The target is phage antitermination protein Q from Burkholderiaceae, possibly just one domain of it.

Target sequence: MRELKEALYGDDHIGSIESRLLRWGRVSRAGPDGLNPSDLREYELITRAWRRLAVPYREMIKMVYVWRVNREVICRRLHIRRSPVTFYDLELAAARRAIIAEIRKQLADAGF

Starting nanobody, numbered sequentially like the target: EVQLVESGGGLVQAGGSLRLSCVASGIDISDDSLAWYRQPPGNERDWVATISPFFTLYADSVKGRFTVSRDNAKNTLYLQMNSLEPEDTATYYCWDFDNGIWGQGTLVTVSS

This is the structural model for those sequences.
């Protein structure tokens, strides 16, 4: 179990960003208290990236990962057509690409 | 000008109650994730409670004794603190996660 938790946080495969955002959301709900320095830096990095997103993407990421509300609520609050479901899937994919790009910018600006 | 201002702190005997307020100005906090933190004398800041439109969460040390709430019409966050103990002595801060803004703090002292 310990090594699986470490792999999820450090894994670079296709699901890596999803795991990172889910963890970020959990920390955002209950605060960063008790995080080791590496996990705190990760939380701060994603938070900075998230705050710089364009409003539609920022709200999508917040609702999915911090608020954990379902697709129906998200579509209603963000005025996304619920049918076909591909409208929601496209908006979520775009939001994920946007935060990935912003994370990369933050790392590049910091010299990484 | 954007700011959060806490009030309601003071000296209270153990077993007593206090209600803290955090009034936001310059921003609308209705859709924000908001939190209370506290910093005991000589210690680091600890998370107390979080409220958003879809959830509330409490640190284990305050569950059942503290209640976080909000009044969006007054743009105000509250913390009702009951059954206070000397260990609750701290400066209490409100935090707006969405905007990254701290209040200035209000001191709560619980005497034996």
């Amino acid at each position: 179990m310990r090594e699986l938790k470490e792999a999820l946080y450090g894994d670079d495969h296709i699901g890596s960003i999803e795991s990172r955002l889910l963890r970020w959301g959990r920390v955002s709900r209950a605060g960063p208290d008790g995080l080791n320095p590496s996990d705190l830096r990760e939380y701060e990095l994603i938070t900075r990236a998230w705050r710089r997103l364009a409003v539609p993407y920022r709200e999508m990421i917040k609702m999915v990962y911090v608020w954990r509300v379902n697709r129906e609520v998200i579509c209603r609050r963000l005025h996304i057509r619920r049918s076909p479901v591909t409208f929601y899937d496209l908006e979520l994919a775009a939001a994920r690409r946007a935060i990935i790009a912003e994370i990369r910018k933050q790392l590049a600006d910091a010299g990484f | 000008e954007v700011q959060l201002v806490e009030s309601g702190g003071g000296l209270v005997q153990a077993g007593g109650s206090l209600r803290l307020s955090c009034v936001a100005s310059g921003i609308d906090i209705s859709d924000d994730s908001l939190a209370w933190y506290r910093q005991p004398p000589g210690n680091e800041r600890d998370w107390v409670a979080t409220i958003s439109p879809f959830f509330t969460l409490y640190a284990d040390s305050v569950k059942g004794r503290f209640t976080v709430s909000r009044d969006n019409a007054k743009n105000t966050l509250y913390l009702q603190m009951n059954s206070l103990e000397p260990e609750d002595t701290a400066t209490y801060y409100c935090w707006d996660f969405d905007n990254g803004i701290w209040g200035q703090g209000t001191l709560v002292t619980v005497s034996s």

All structures and outcomes here are computed, with each verdict resting on a predicted interface rather than an experiment.

Problem: The starting nanobody is the first parent. How does it fare with S33->V in CDR1 plus S52->F and F55->I in CDR2?

Solution: The variant scores far below the parent and has no reliable pose. All three original residues touch target W67, S33 through a hydrogen bond. Disturbing that cluster is a plausible cause, though no single swap can be blamed.

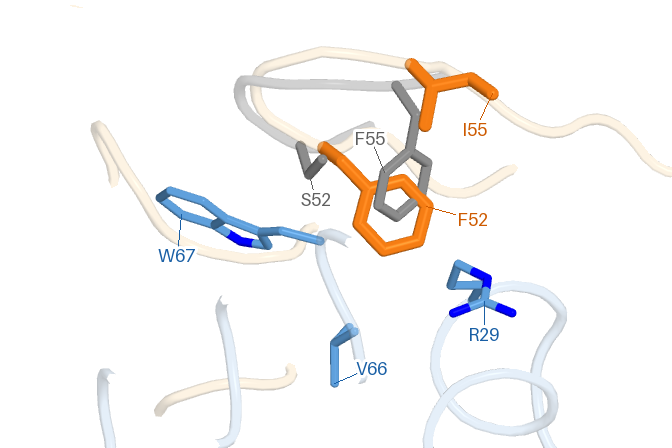
F55->I and S52->F near target R29, V66 and W67, with old side chains gray, new ones orange and target residues blue. These views use one predicted model apiece and draw its polar contacts as dashes; the text goes by what most predictions agree on, which may be fewer bonds.

Problem: What about L57->E in CDR2, together with F97->N and N99->E in CDR3?

Solution: This step scores above the parent and replaces it. Where leucine merely rests against target R29, E57 forms a salt bridge. N97 gives up packing on target W24, S28 and W50, but gains a hydrogen bond to Y43 and keeps the backbone bond to R51. Binder position 99 still only grazes target R51, while F55 picks up target V66. The new polar pairings may help, but the swaps share the credit.

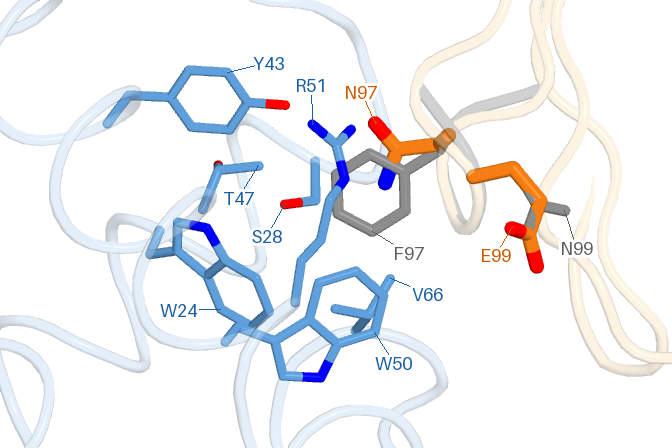
F97->N and N99->E near target Y43, W50 and R51.

Problem: What does D31->I do in CDR1?

Solution: It scores far below the parent, with no dependable pose. D31 forms a salt bridge with target R77, a backbone hydrogen bond with K62 and a contact with W67. Isoleucine is uncharged and oily, so it probably suits this basic patch poorly.

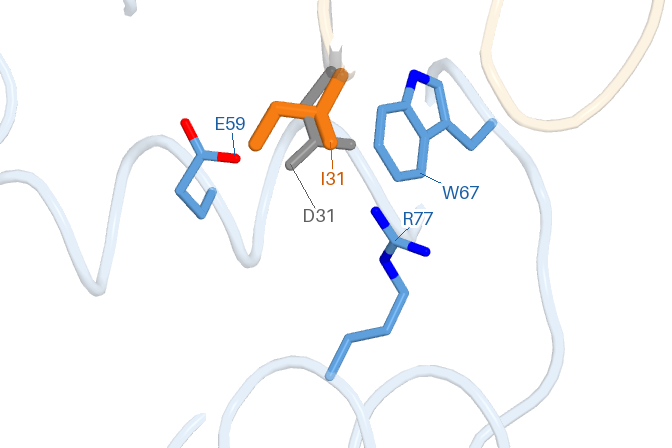
D31->I laid onto the parent's pose, near target E59, W67 and R77.

Problem: How does E57->D, shorter by one carbon, compare?

Solution: The variant scores far below the parent. The salt bridge to target R29 disappears, and D57 makes no lasting contact. Since the charge is unchanged, reach is the likely issue.

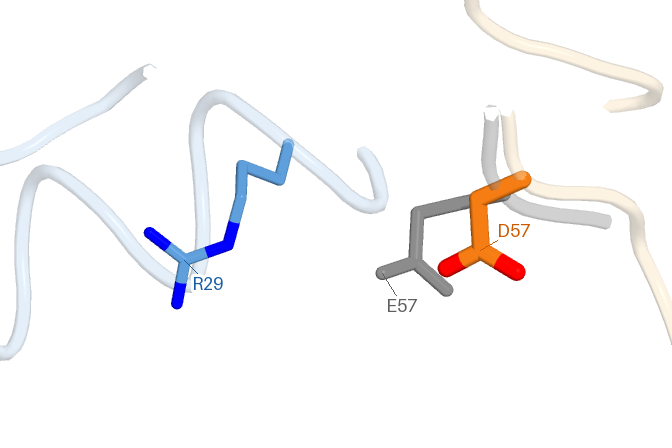
E57->D beside target R29.

Problem: What happens when S52->G removes a side chain from CDR2?

Solution: It scores above the parent and is carried forward. Serine's contact with target W67 goes, F54 loses target V73, and E57 now leans on target R29 without a salt bridge. Binder D98 also loses an unfavorable approach to target E59. That relief, or glycine's backbone freedom, may help, but the contacts do not clearly explain the gain.

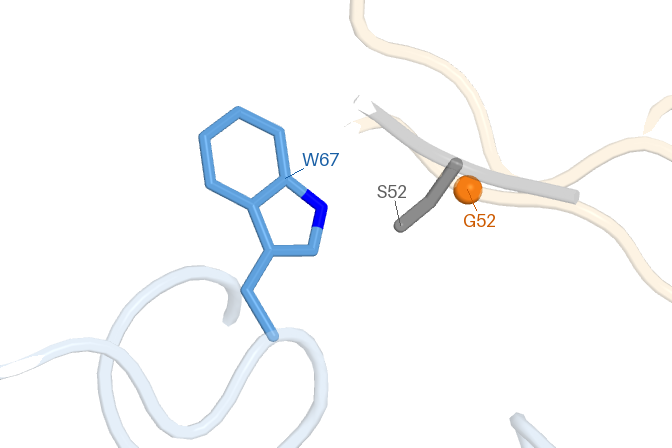
S52->G beside target W67.

Problem: Where does S33->M in CDR1, with D98->W and E99->Y in CDR3, leave the design?

Solution: It scores far below the parent, and its placement is uncertain. S33 and E99 only brush the target, whereas D98 packs on target W50, bonds to R51 through the backbone and forms a salt bridge with K62. Losing that acid is a reasonable suspect, as is the added bulk.

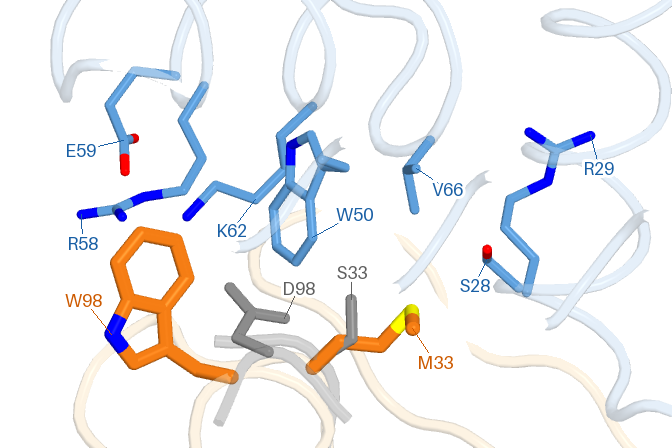
D98->W and S33->M near target R29, W50, K62 and V66.

Problem: How do D32->T, F55->V and E99->A, one in each CDR, work out?

Solution: Together they score far below the parent. The pose changes, and binder positions 32 and 99 lose their faint contacts. F55 spans target R29, V66 and W67, while valine touches W67 and V69. Losing the ring may unseat the loop, although two negative charges vanish too.

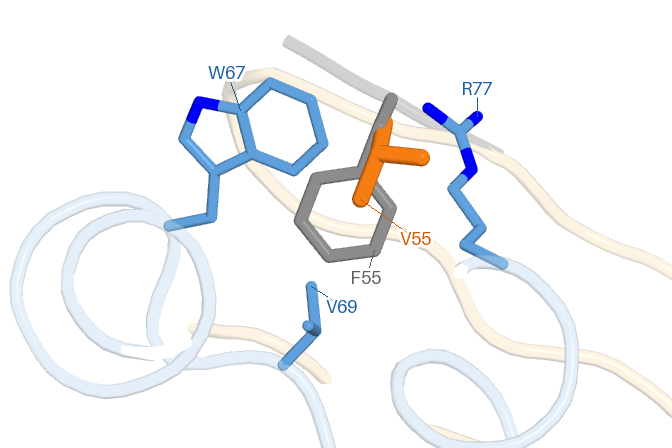
F55->V near target W67, V69 and R77, with the old binder laid onto the new pose.

Problem: What is the effect of F54->V alone in CDR2?

Solution: This swap scores far below the parent. Phenylalanine lies against target W67, V69 and R77, and valine keeps only W67. Both are hydrophobic, so the site seems to need the ring's size and flat face.

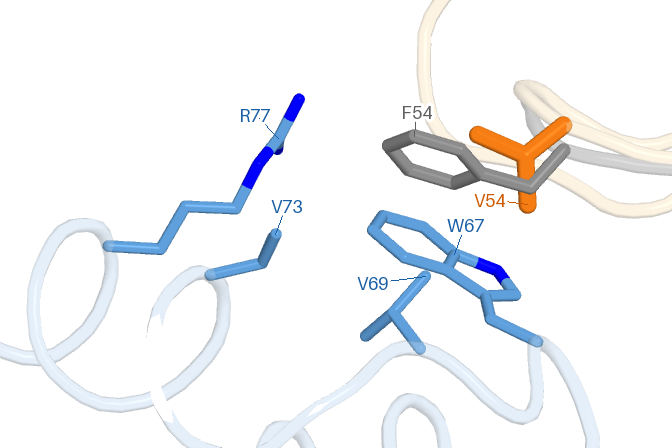
F54->V near target W67, V69, V73 and R77.

Problem: What follows from D31->T and D32->Y in CDR1, plus F55->L in CDR2?

Solution: The trio scores far below the parent and finds no convincing pose. Threonine cannot reproduce D31's salt bridge to target R77, echoing the isoleucine result. However, F55's ring and D32's light touch on target K62 are altered too.

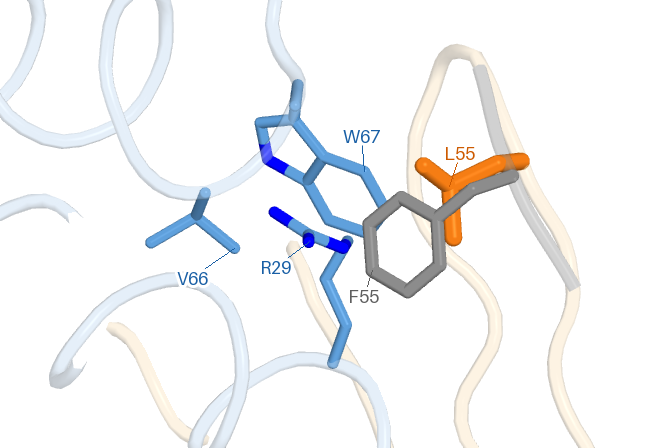
F55->L near target R29, V66 and W67.

Problem: And if F55->L comes instead with S33->G in CDR1 and T50->Q in CDR2?

Solution: This version scores far below the parent, with no trustworthy pose. Binder S33 only skims target V66, but T50 rests on target R29 and hydrogen-bonds to its backbone. A longer glutamine may fit badly there, just as F55, another partner of that arginine, is changed.

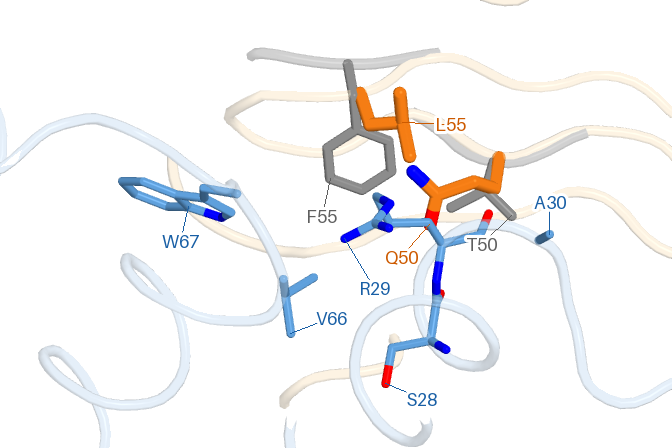
F55->L and T50->Q laid onto the parent's pose, near target R29, V66 and W67.

Problem: How does E57->Y in CDR2 do alongside N97->W and E99->N in CDR3?

Solution: The combination scores below the parent. Y57 still lies against target R29, and N99 still grazes target R51. W97 retains the bonds to target Y43 and R51 while adding W24, S28, W50 and V66. The contacts do not explain the drop, though losing two acids near arginines might.

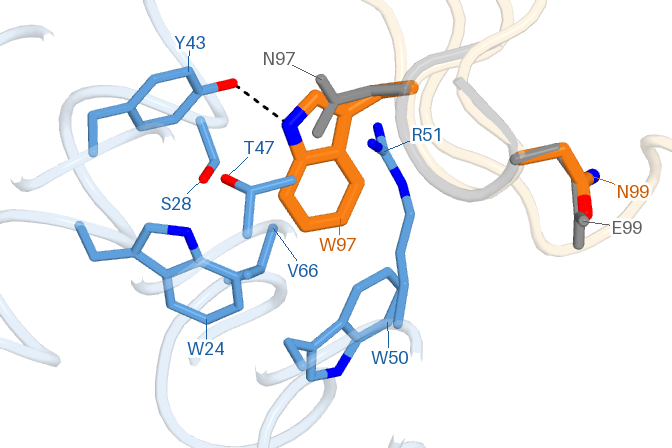
N97->W and E99->N near target W24, Y43, W50 and R51.

Problem: What comes of D31->F, E57->I and G100->K, spread across the three CDRs?

Solution: The result scores far below the parent, and no pose is well supported. The acids facing target R77 and R29 are gone, and a lysine arrives where glycine brushes target R51. Poorer charge matching is plausible, but the swaps cannot be separated.

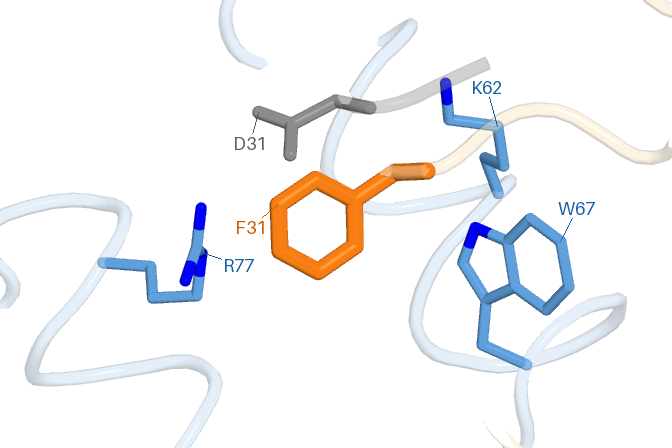
D31->F near target K62, W67 and R77.

Problem: What does F54->P do to the design?

Solution: Proline scores below the parent. The pose shifts and, like valine, P54 touches target W67 but neither V69 nor R77. Proline also constrains the backbone, but the missing aromatic ring is what both variants share.

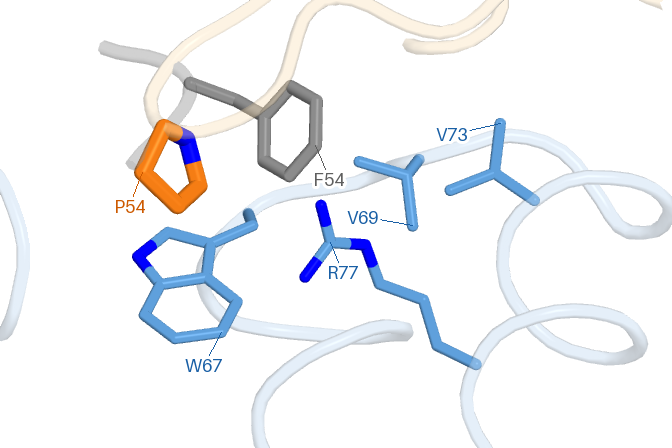
F54->P near target W67, V69, V73 and R77.

Problem: How do D31->N, F55->I and D98->N fare together?

Solution: They score far below the parent. The nanobody docks differently: N31 has no stable partner, I55 touches target W67 and R77, and N98 moves to target R68. Asparagine resembles aspartate in shape but lacks its charge, so the lost salt bridges to target R77 and K62 may matter, alongside the lost ring.

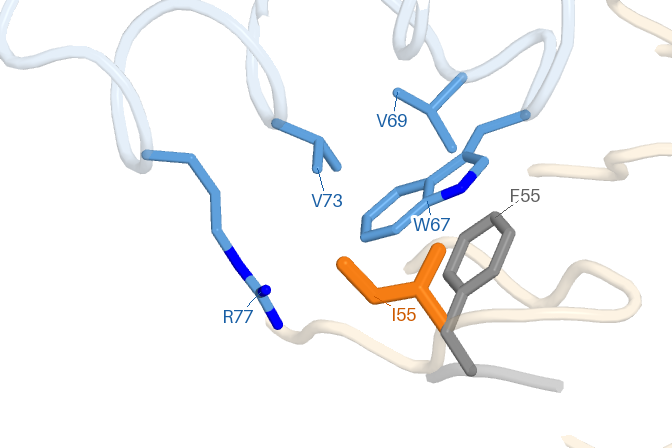
F55->I near target W67, V69 and R77, with the old binder laid onto the new pose.

Problem: What does N97->W do by itself?

Solution: It scores about level with the parent, which stays. Tryptophan preserves the hydrogen bonds to target Y43 and R51 and adds packing on W24, S28 and W50, to no clear benefit. This suggests that the earlier drop with W97 involves E57->Y, E99->N or their interplay with it.

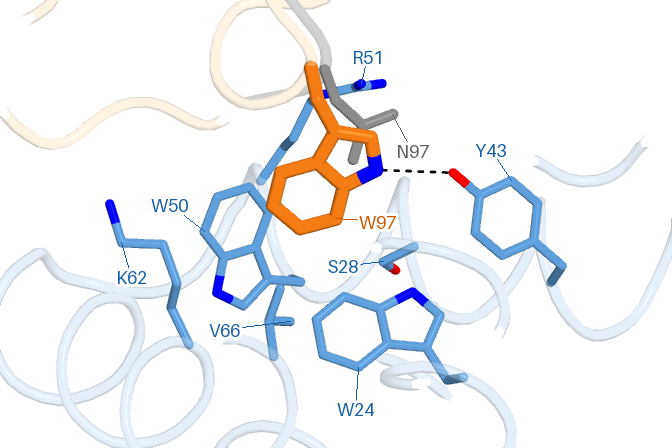
N97->W near target W24, Y43, W50 and R51.

Problem: How does CDR2 respond to P53->D?

Solution: The variant scores far below the parent, without a credible pose. Proline sits against target W67 and stiffens the loop. Aspartate probably loses that bracing while putting a charge against an aromatic surface.

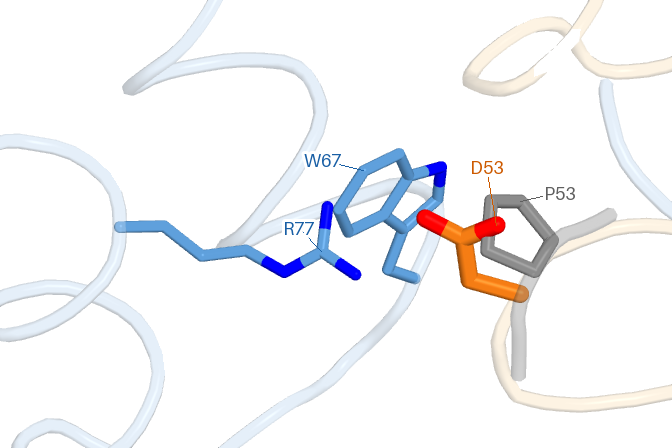
P53->D laid onto the parent's pose, near target W67 and R77.

Problem: What about a larger ring, F55->W?

Solution: Tryptophan scores below the parent. It keeps target R29, V66 and W67 and gains a hydrogen bond to R29's backbone, while binder W47 adds packing on target D33. But binder T50 loses both its contacts with R29, and D98 loses its backbone bond to target R51. The larger ring seems to displace useful contacts.

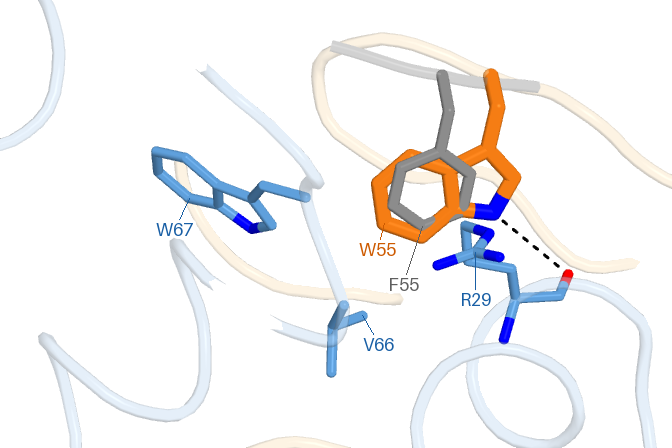
F55->W near target R29, V66 and W67.

The best design carries S52->G, L57->E, F97->N and N99->E. It scores far above the start, with a confidently predicted interface.

Final sequence: EVQLVESGGGLVQAGGSLRLSCVASGIDISDDSLAWYRQPPGNERDWVATIGPFFTEYADSVKGRFTVSRDNAKNTLYLQMNSLEPEDTATYYCWDNDEGIWGQGTLVTVSS

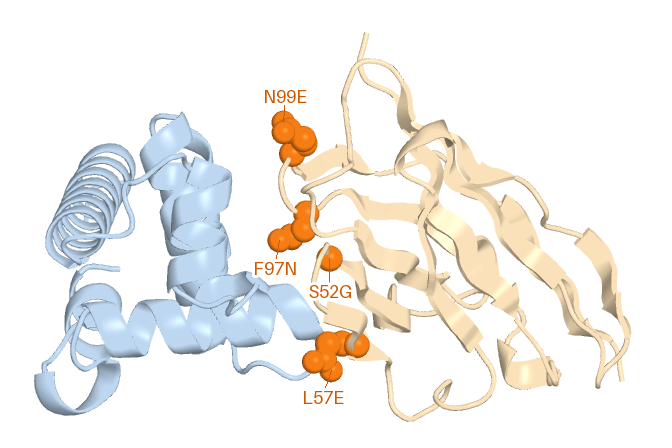
The final complex, with the target pale blue, the binder pale orange and side chains changed from the start as orange spheres.

The predictions favor a hydrophobic CDR2 around target W67: proline at binder position 53 and phenylalanine at 54 and 55, with glycine before them at 52. Around this core they favor acids facing the target's basic residues: D31 for R77, D98 for K62, and E57, long enough to reach R29. The case for D98 rests only on combined swaps.

Binder position 97 accepts asparagine or tryptophan, both able to hydrogen-bond to target Y43. Binder T50 holds target R29's backbone, and framework W47 covers target A30 and G31 with a backbone bond to D33, though neither is tested alone.

The predictions argue against removing D31's charge, shortening E57, charging position 53, shrinking F54 or enlarging F55. Extra contacts alone are no reason to expect tighter binding.